# Substitutions in a nanobody designed against a DUF4279 domain-containing protein

The target is a DUF4279 domain-containing protein from Cyanobacteriota.

Target sequence: MDKINEIYAYFRLSGVDLDPDEITAKVGIEPTETWKTGDLIIRPKGRRVTRKFSLWKVKSKLDPLGELDPTEVLDLHVESVFEQLEPGWESLVKICRDYDALICGVVYVYTDMPAICLTKENIKKISELNAGIDIDVYARIKE

Starting nanobody, numbered sequentially along the chain: EVQLVESGGGLVQAGGSLRLSCVASGINIGFIMMAWYRQPPGNERDWVATIGRVKISYADSVKGRFTVSRDNAKNTLYLQMNSLEPEDTATYYCWDLRYEIWGQGTLVTVSS

A model of the two together, with the target as the first chain:
Amino acid sequence: MDKINEIYAYFRLSGVDLDPDEITAKVGIEPTETWKTGDLIIRPKGRRVTRKFSLWKVKSKLDPLGELDPTEVLDLHVESVFEQLEPGWESLVKICRDYDALICGVVYVYTDMPAICLTKENIKKISELNAGIDIDVYARIKE
Amino acid sequence: EVQLVESGGGLVQAGGSLRLSCVASGINIGFIMMAWYRQPPGNERDWVATIGRVKISYADSVKGRFTVSRDNAKNTLYLQMNSLEPEDTATYYCWDLRYEIWGQGTLVTVSS
């Protein structure tokens, strides 16, 4: 068994008319990933598609050796996202009134199902951003 | 499996109204951005409207005439189309941002 569970979290803003460069300038935080509506993507086998919406995203940064069992603890990933967002928090709260804000969790289950828990402190911060929560769980069923 | 199924298309006279429905399964539309697109005959697919949790946006060509809404209890996205013009003739598609799934489309024909 060389696979372990994979967990991460991210904050995202989405909108058809969202300008990621403008978000970065207003918030003062470098995002992990952005794209703009209309950006060209070349999929495998050369298929060309365009982005249908704009995205501004900050992904959790957990060092596997620097945190106790970070691959198993969603709340620590959410905390990592909030630590990165803190320098621009007030600006971000205002911006979240105009765009779809989400805290996203992604869980790939390769071994035992991890606990999916959030602390009161992190729930309070999600609410301050007027953000939704979206947790995507990919469980592998062995045959 | 995530599925989107459009309905409500048909033939209508210019100036008339139609309401399109998009019923989703395998996904909760209340938590994600959803959109309507349309493909006029012989043309590319054009954006019509997007509905998110805090904001609704419309293409300039439909502002004031079309209204997007959703009923979370029925997991259904709607497009209310008023003051229809022949240029609105197209196959209308719903789209979900999270899984990037299209519905099969529903044809709207506006005659003069």

All structures and changes in binding described here are computed predictions, not measurements.

## 1. E100G

Binder Glu100, in CDR3, forms a salt bridge with target Arg43. The predicted change in binding for E100G is a decrease, and the starting design remains the reference. The mutant has no reliable modelled pose, but glycine cannot supply the lost charge pair and may also loosen the loop.

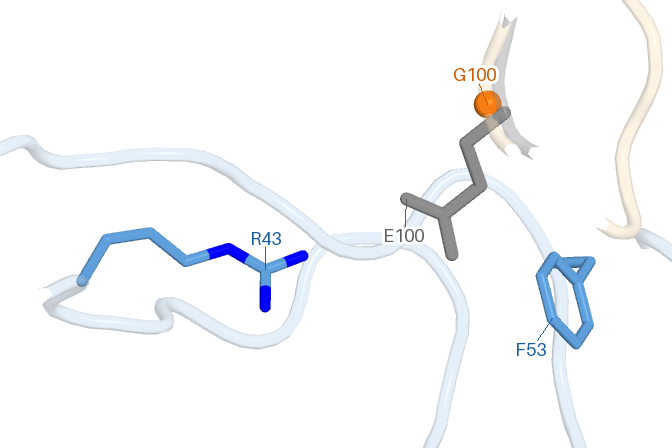
E100G laid onto the reference pose near target Arg43 and Phe53, with the old side chain gray, the new residue orange and target residues blue. The close-ups each come from a single predicted structure, whose polar contacts are dashed; some don't hold up in repeat predictions, and the text doesn't count them.

## 2. R53K

Binder Arg53, in CDR2, hydrogen-bonds through its backbone to target Asp100, bonds to the backbone of target Ala101 and lies against Leu102. Carrying R53K, the binder is predicted to bind worse than the reference. Its placement is uncertain. Lysine keeps the charge but may be unable to reproduce arginine's hydrogen-bond geometry.

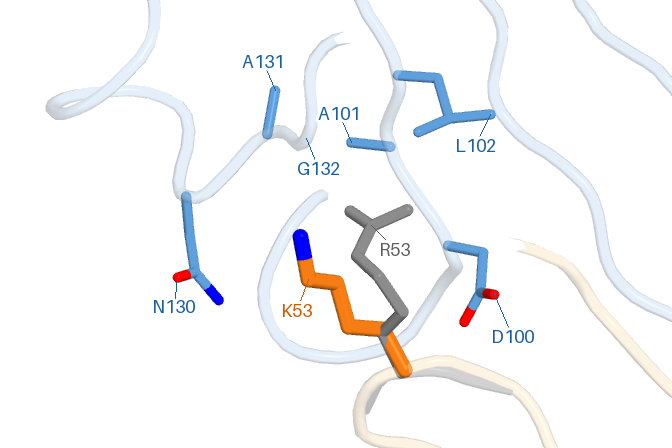
R53K laid onto the reference pose near target Asp100, Ala101 and Leu102.

## 3. M33E and S57D

Binder Met33, in CDR1, rests on target Ser14 and Asp100, while Ser57, in CDR2, grazes target Asp17. With M33E and S57D together, the predicted outcome is a decline in binding, and no dependable pose emerges. Each substitution would put a carboxylate near a target aspartate, so repulsion is plausible at either site.

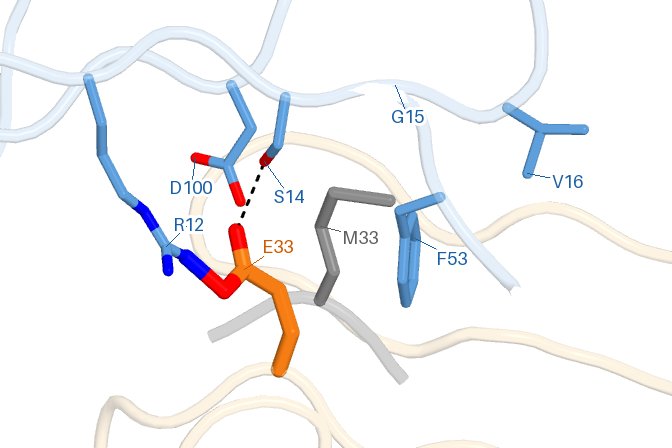
M33E with target Ser14, Phe53 and Asp100.

## 4. R53T

R53T replaces the binder arginine that contacts target Asp100, Ala101 and Leu102. The predicted change in binding is a large increase, and this mutant becomes the reference.

Thr53 gives up Ala101 and Leu102 but keeps the backbone hydrogen bond to target Asp100, and now also packs against that residue and bonds to it through its side chain. Binder Lys55 gains contact with target Tyr99. A short hydroxyl-bearing side chain seems to fit beside this strand aspartate better than the long, flexible arginine or lysine.

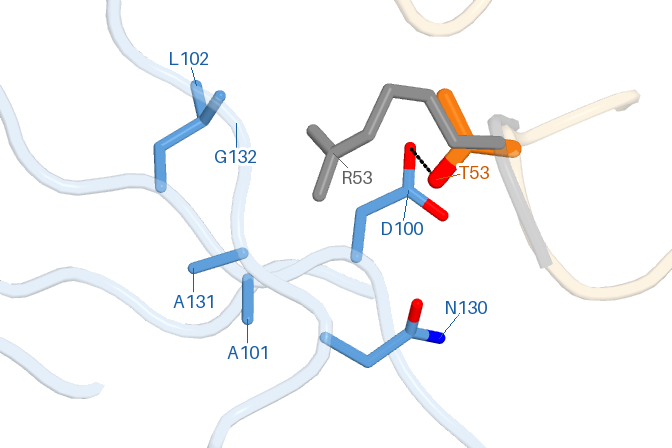
R53T with target Asp100, Ala101 and Leu102.

## 5. T53V and W95Y

Binder Thr53 is hydrogen-bonded to target Asp100, and Trp95, in CDR3, lies against target Lys52. Carrying T53V and W95Y, the binder is expected to bind less well than the reference.

The pose shifts. Val53 keeps the backbone bond and touches target Leu102, while Tyr95 still meets Lys52. Binder Val54 and Lys55 gain backbone bonds to target Asp100, but Met33 loses target Gly15 and Asp100, and framework Tyr37 loses Lys52. Valine resembles threonine without its hydroxyl, so the missing side-chain bond may matter, although W95Y could also be responsible.

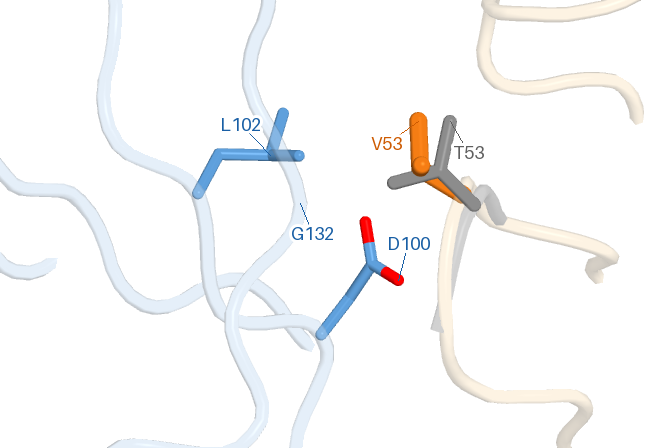
T53V with target Asp100 and Leu102, the reference binder laid onto the new pose.

## 6. V54S and R98L

Binder Val54, in CDR2, sits against target Asp98 and Tyr99, and binder Arg98, in CDR3, forms salt bridges with the target's strand residues Asp134 and Asp136. For V54S with R98L, the predicted outcome is a steep decline, with no credible pose. Serine offers less nonpolar surface and leucine cannot pair with aspartates; either loss could account for the result.

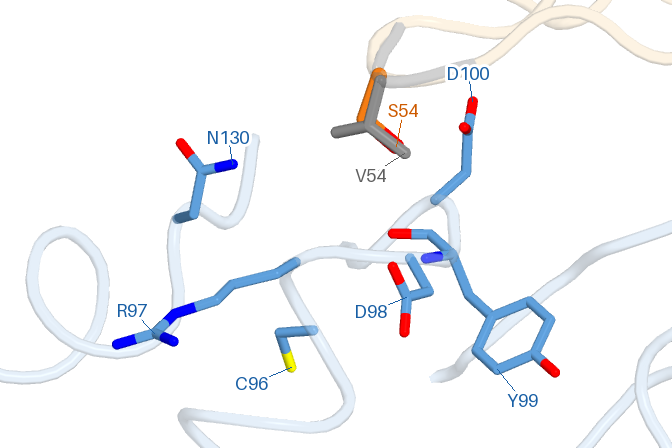
V54S laid onto the reference pose near target Arg97, Asp98 and Tyr99.

## 7. S57T and W95D

Binder Ser57 has no consistent target contact in the reference, and Trp95 lies against target Lys52. The predicted change in binding for S57T with W95D is an increase, and both are carried into a new reference.

Asp95 forms a salt bridge with Lys52, whereas Thr57 only brushes target Asp17. Binder Leu97 gains contact with Lys52, and Met33 gains target Phe53 while losing Gly15. The new charge pair is the likelier explanation, but the substitutions are not tested separately.

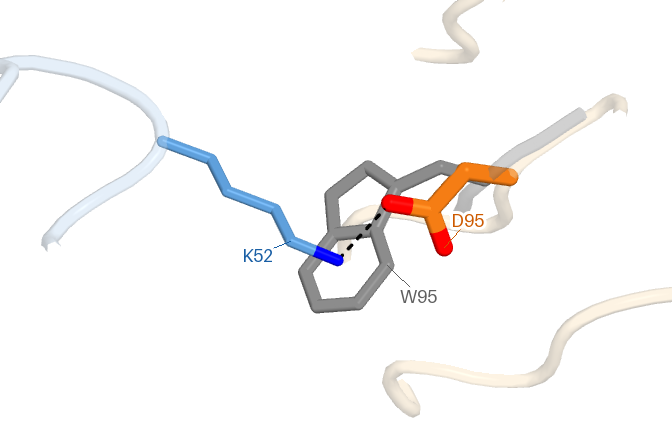
W95D with target Lys52.

## 8. K55F

Binder Lys55, in CDR2, forms a salt bridge with target Asp17, hydrogen-bonds to the backbone of target Asp98, and lies along Asp98 and Tyr99. Carrying K55F, the binder is predicted to bind far worse than the reference and cannot be placed reliably. Phenylalanine can make neither polar interaction, which probably matters in such acidic surroundings.

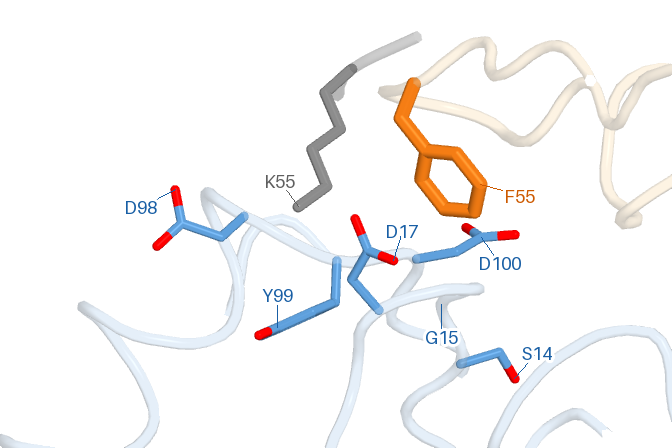
K55F with target Asp17, Asp98 and Tyr99.

## 9. E100D

E100D shortens binder Glu100, the partner of target Arg43, by one methylene group. The predicted outcome is an improvement in binding, and the mutant becomes the reference.

Binder Asp100 pairs with target Lys52 instead of Arg43, joining Asp95 at that lysine. The shorter acid appears to place its charge more usefully, near a residue that the binder already surrounds.

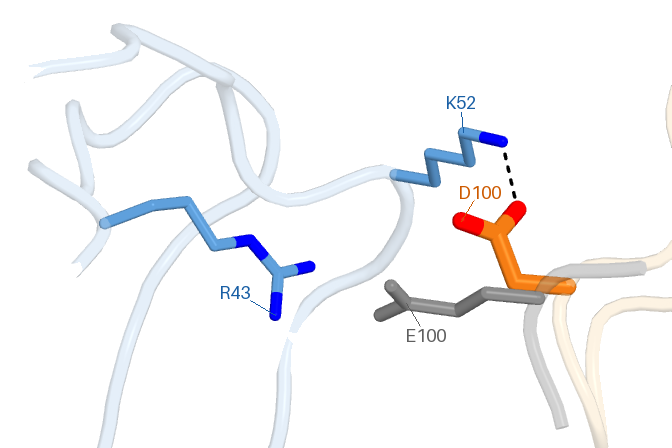
E100D with target Arg43 and Lys52.

## 10. M33L and L97A

Binder Met33 contacts target Ser14, Phe53 and Asp100, and binder Leu97, in CDR3, covers target Lys52 and Phe53. The predicted change in binding for M33L with L97A is a large decrease, and the pose is unresolved. Branched leucine may fit poorly in methionine's place, and alanine has little reach, so either could disturb the packing around Phe53.

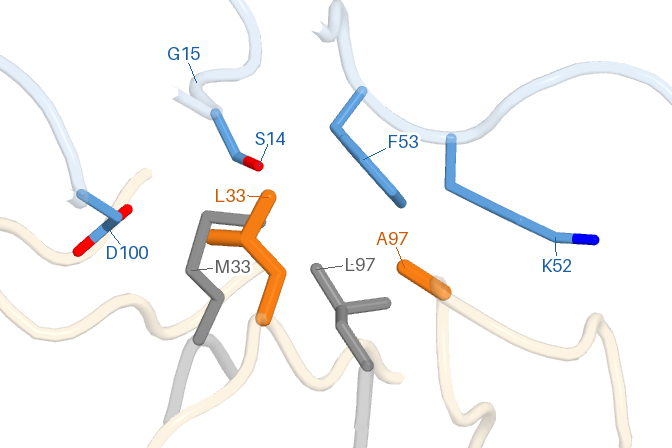
M33L and L97A with target Ser14, Lys52, Phe53 and Asp100.

## 11. L97V

L97V alone alters the binder leucine that covers target Lys52 and Phe53. Carrying it, the binder is expected to bind much more weakly than the reference.

Val97 still touches both residues. However, binder Arg98 loses its salt bridge with target Asp136 and comes close to the like-charged target Arg12, and Met33 loses target Asp100. Leucine's length and shape may therefore help position the neighbouring side chains.

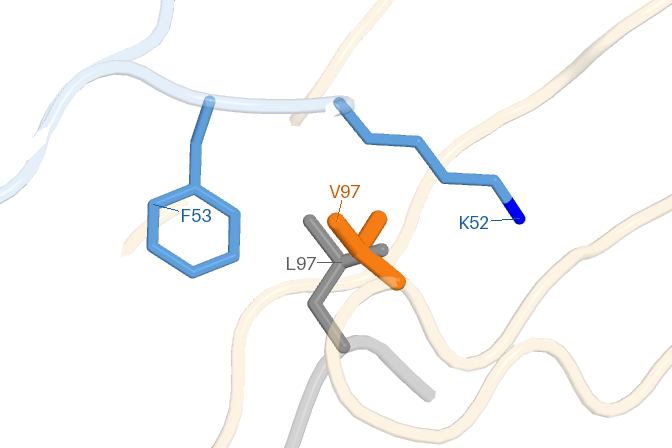
L97V with target Lys52 and Phe53.

## 12. T57R and D100E

Binder Thr57 lies at the edge of target Asp17, and binder Asp100 pairs with target Lys52. With T57R and D100E, the predicted outcome is a sharp decline, and no trustworthy pose is obtained. D100E reverses the favorable substitution of mutant 9, although a bulky arginine near binder Lys55 could also contribute.

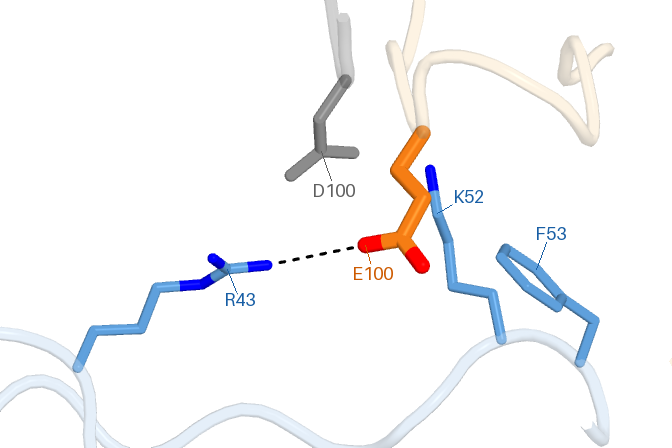
D100E with target Arg43, Lys52 and Phe53.

## 13. N28I and D100E

Binder Asn28, in CDR1, makes no persistent target contact, while binder Asp100 forms its salt bridge with target Lys52. The predicted change in binding for N28I with D100E is a large decrease, again without a settled pose. Sharing D100E with mutant 12 is consistent with a preference for aspartate here. An effect of N28I on loop shape cannot be excluded.

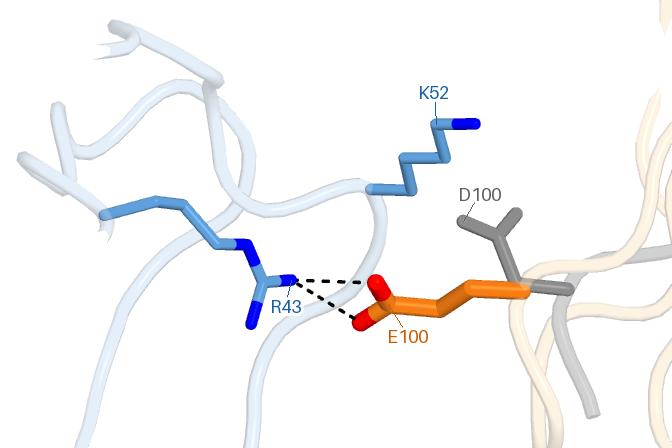
D100E with target Arg43 and Lys52.

## 14. K55V

Binder Lys55 pairs with target Asp17 and extends along target Asp98 and Tyr99. Carrying K55V, the binder is predicted to bind far worse than the reference, and its position is ill-defined. Small and large nonpolar replacements thus fare alike, suggesting that lysine's positive charge, on a flexible chain, is what this site favors.

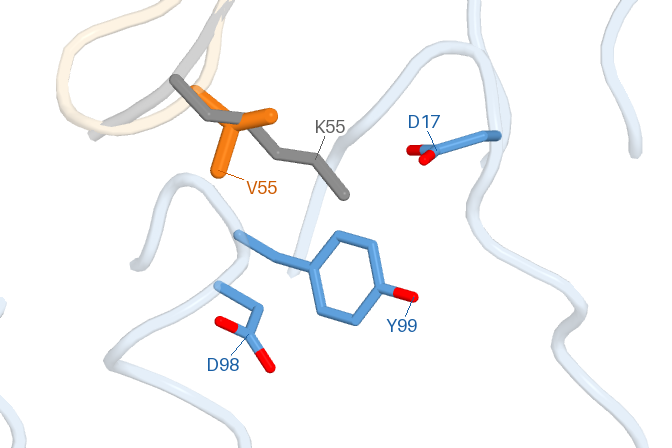
K55V laid onto the reference pose near target Asp17, Asp98 and Tyr99.

## 15. D95E

D95E lengthens binder Asp95, which forms a salt bridge with target Lys52. The predicted outcome is a decline in binding, so the reference is kept.

Glu95 retains the salt bridge and also packs against Lys52, and binder Thr57 gains contact with target Val16. These contacts do not explain the decline; the longer, more flexible side chain may simply be costlier to hold in place.

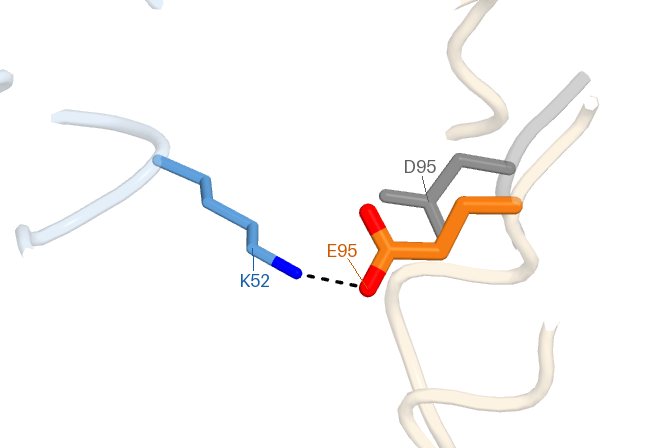
D95E with target Lys52.

## Final design and what the predictions favor

The best design is mutant 9, which carries R53T, S57T, W95D and E100D. It is predicted to bind far better than the starting nanobody, with moderate confidence in the modelled interface.

Final sequence: EVQLVESGGGLVQAGGSLRLSCVASGINIGFIMMAWYRQPPGNERDWVATIGTVKITYADSVKGRFTVSRDNAKNTLYLQMNSLEPEDTATYYCDDLRYDIWGQGTLVTVSS

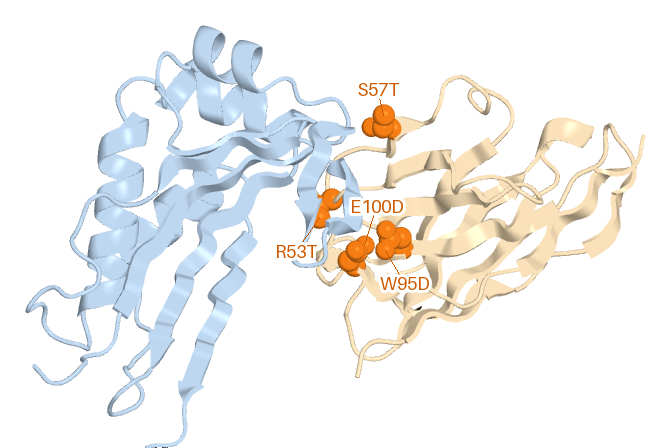
The final complex, with the target pale blue, the binder pale orange and the side chains that differ from the start as orange spheres.

Around the target's loop residue Lys52, the predictions favor short acids at binder positions 95 and 100, with framework Tyr37 and Trp102 packed alongside. They favor leucine at binder position 97, over target Lys52 and Phe53. Binder Met33 also meets Phe53, though it is never varied alone.

On the target's acidic surfaces, the predictions favor a small hydrogen-bonding threonine at binder position 53, facing target Asp100, and lysine at 55, facing Asp17. Binder Arg98 pairs with target Asp134 and Asp136, and Val54 rests on target Arg97, Asp98 and Tyr99; the case for keeping these two comes from a joint substitution. Binder Trp47 and Thr50 cover target Val16.

The predictions argue against nonpolar residues at binder position 55, long basic residues at 53, a smaller side chain at 97, and glutamate in place of aspartate at 95 or 100. Removing the charge at binder position 100 is also disfavored, as is, less certainly, adding acids at 33 and 57 near the target's own aspartates.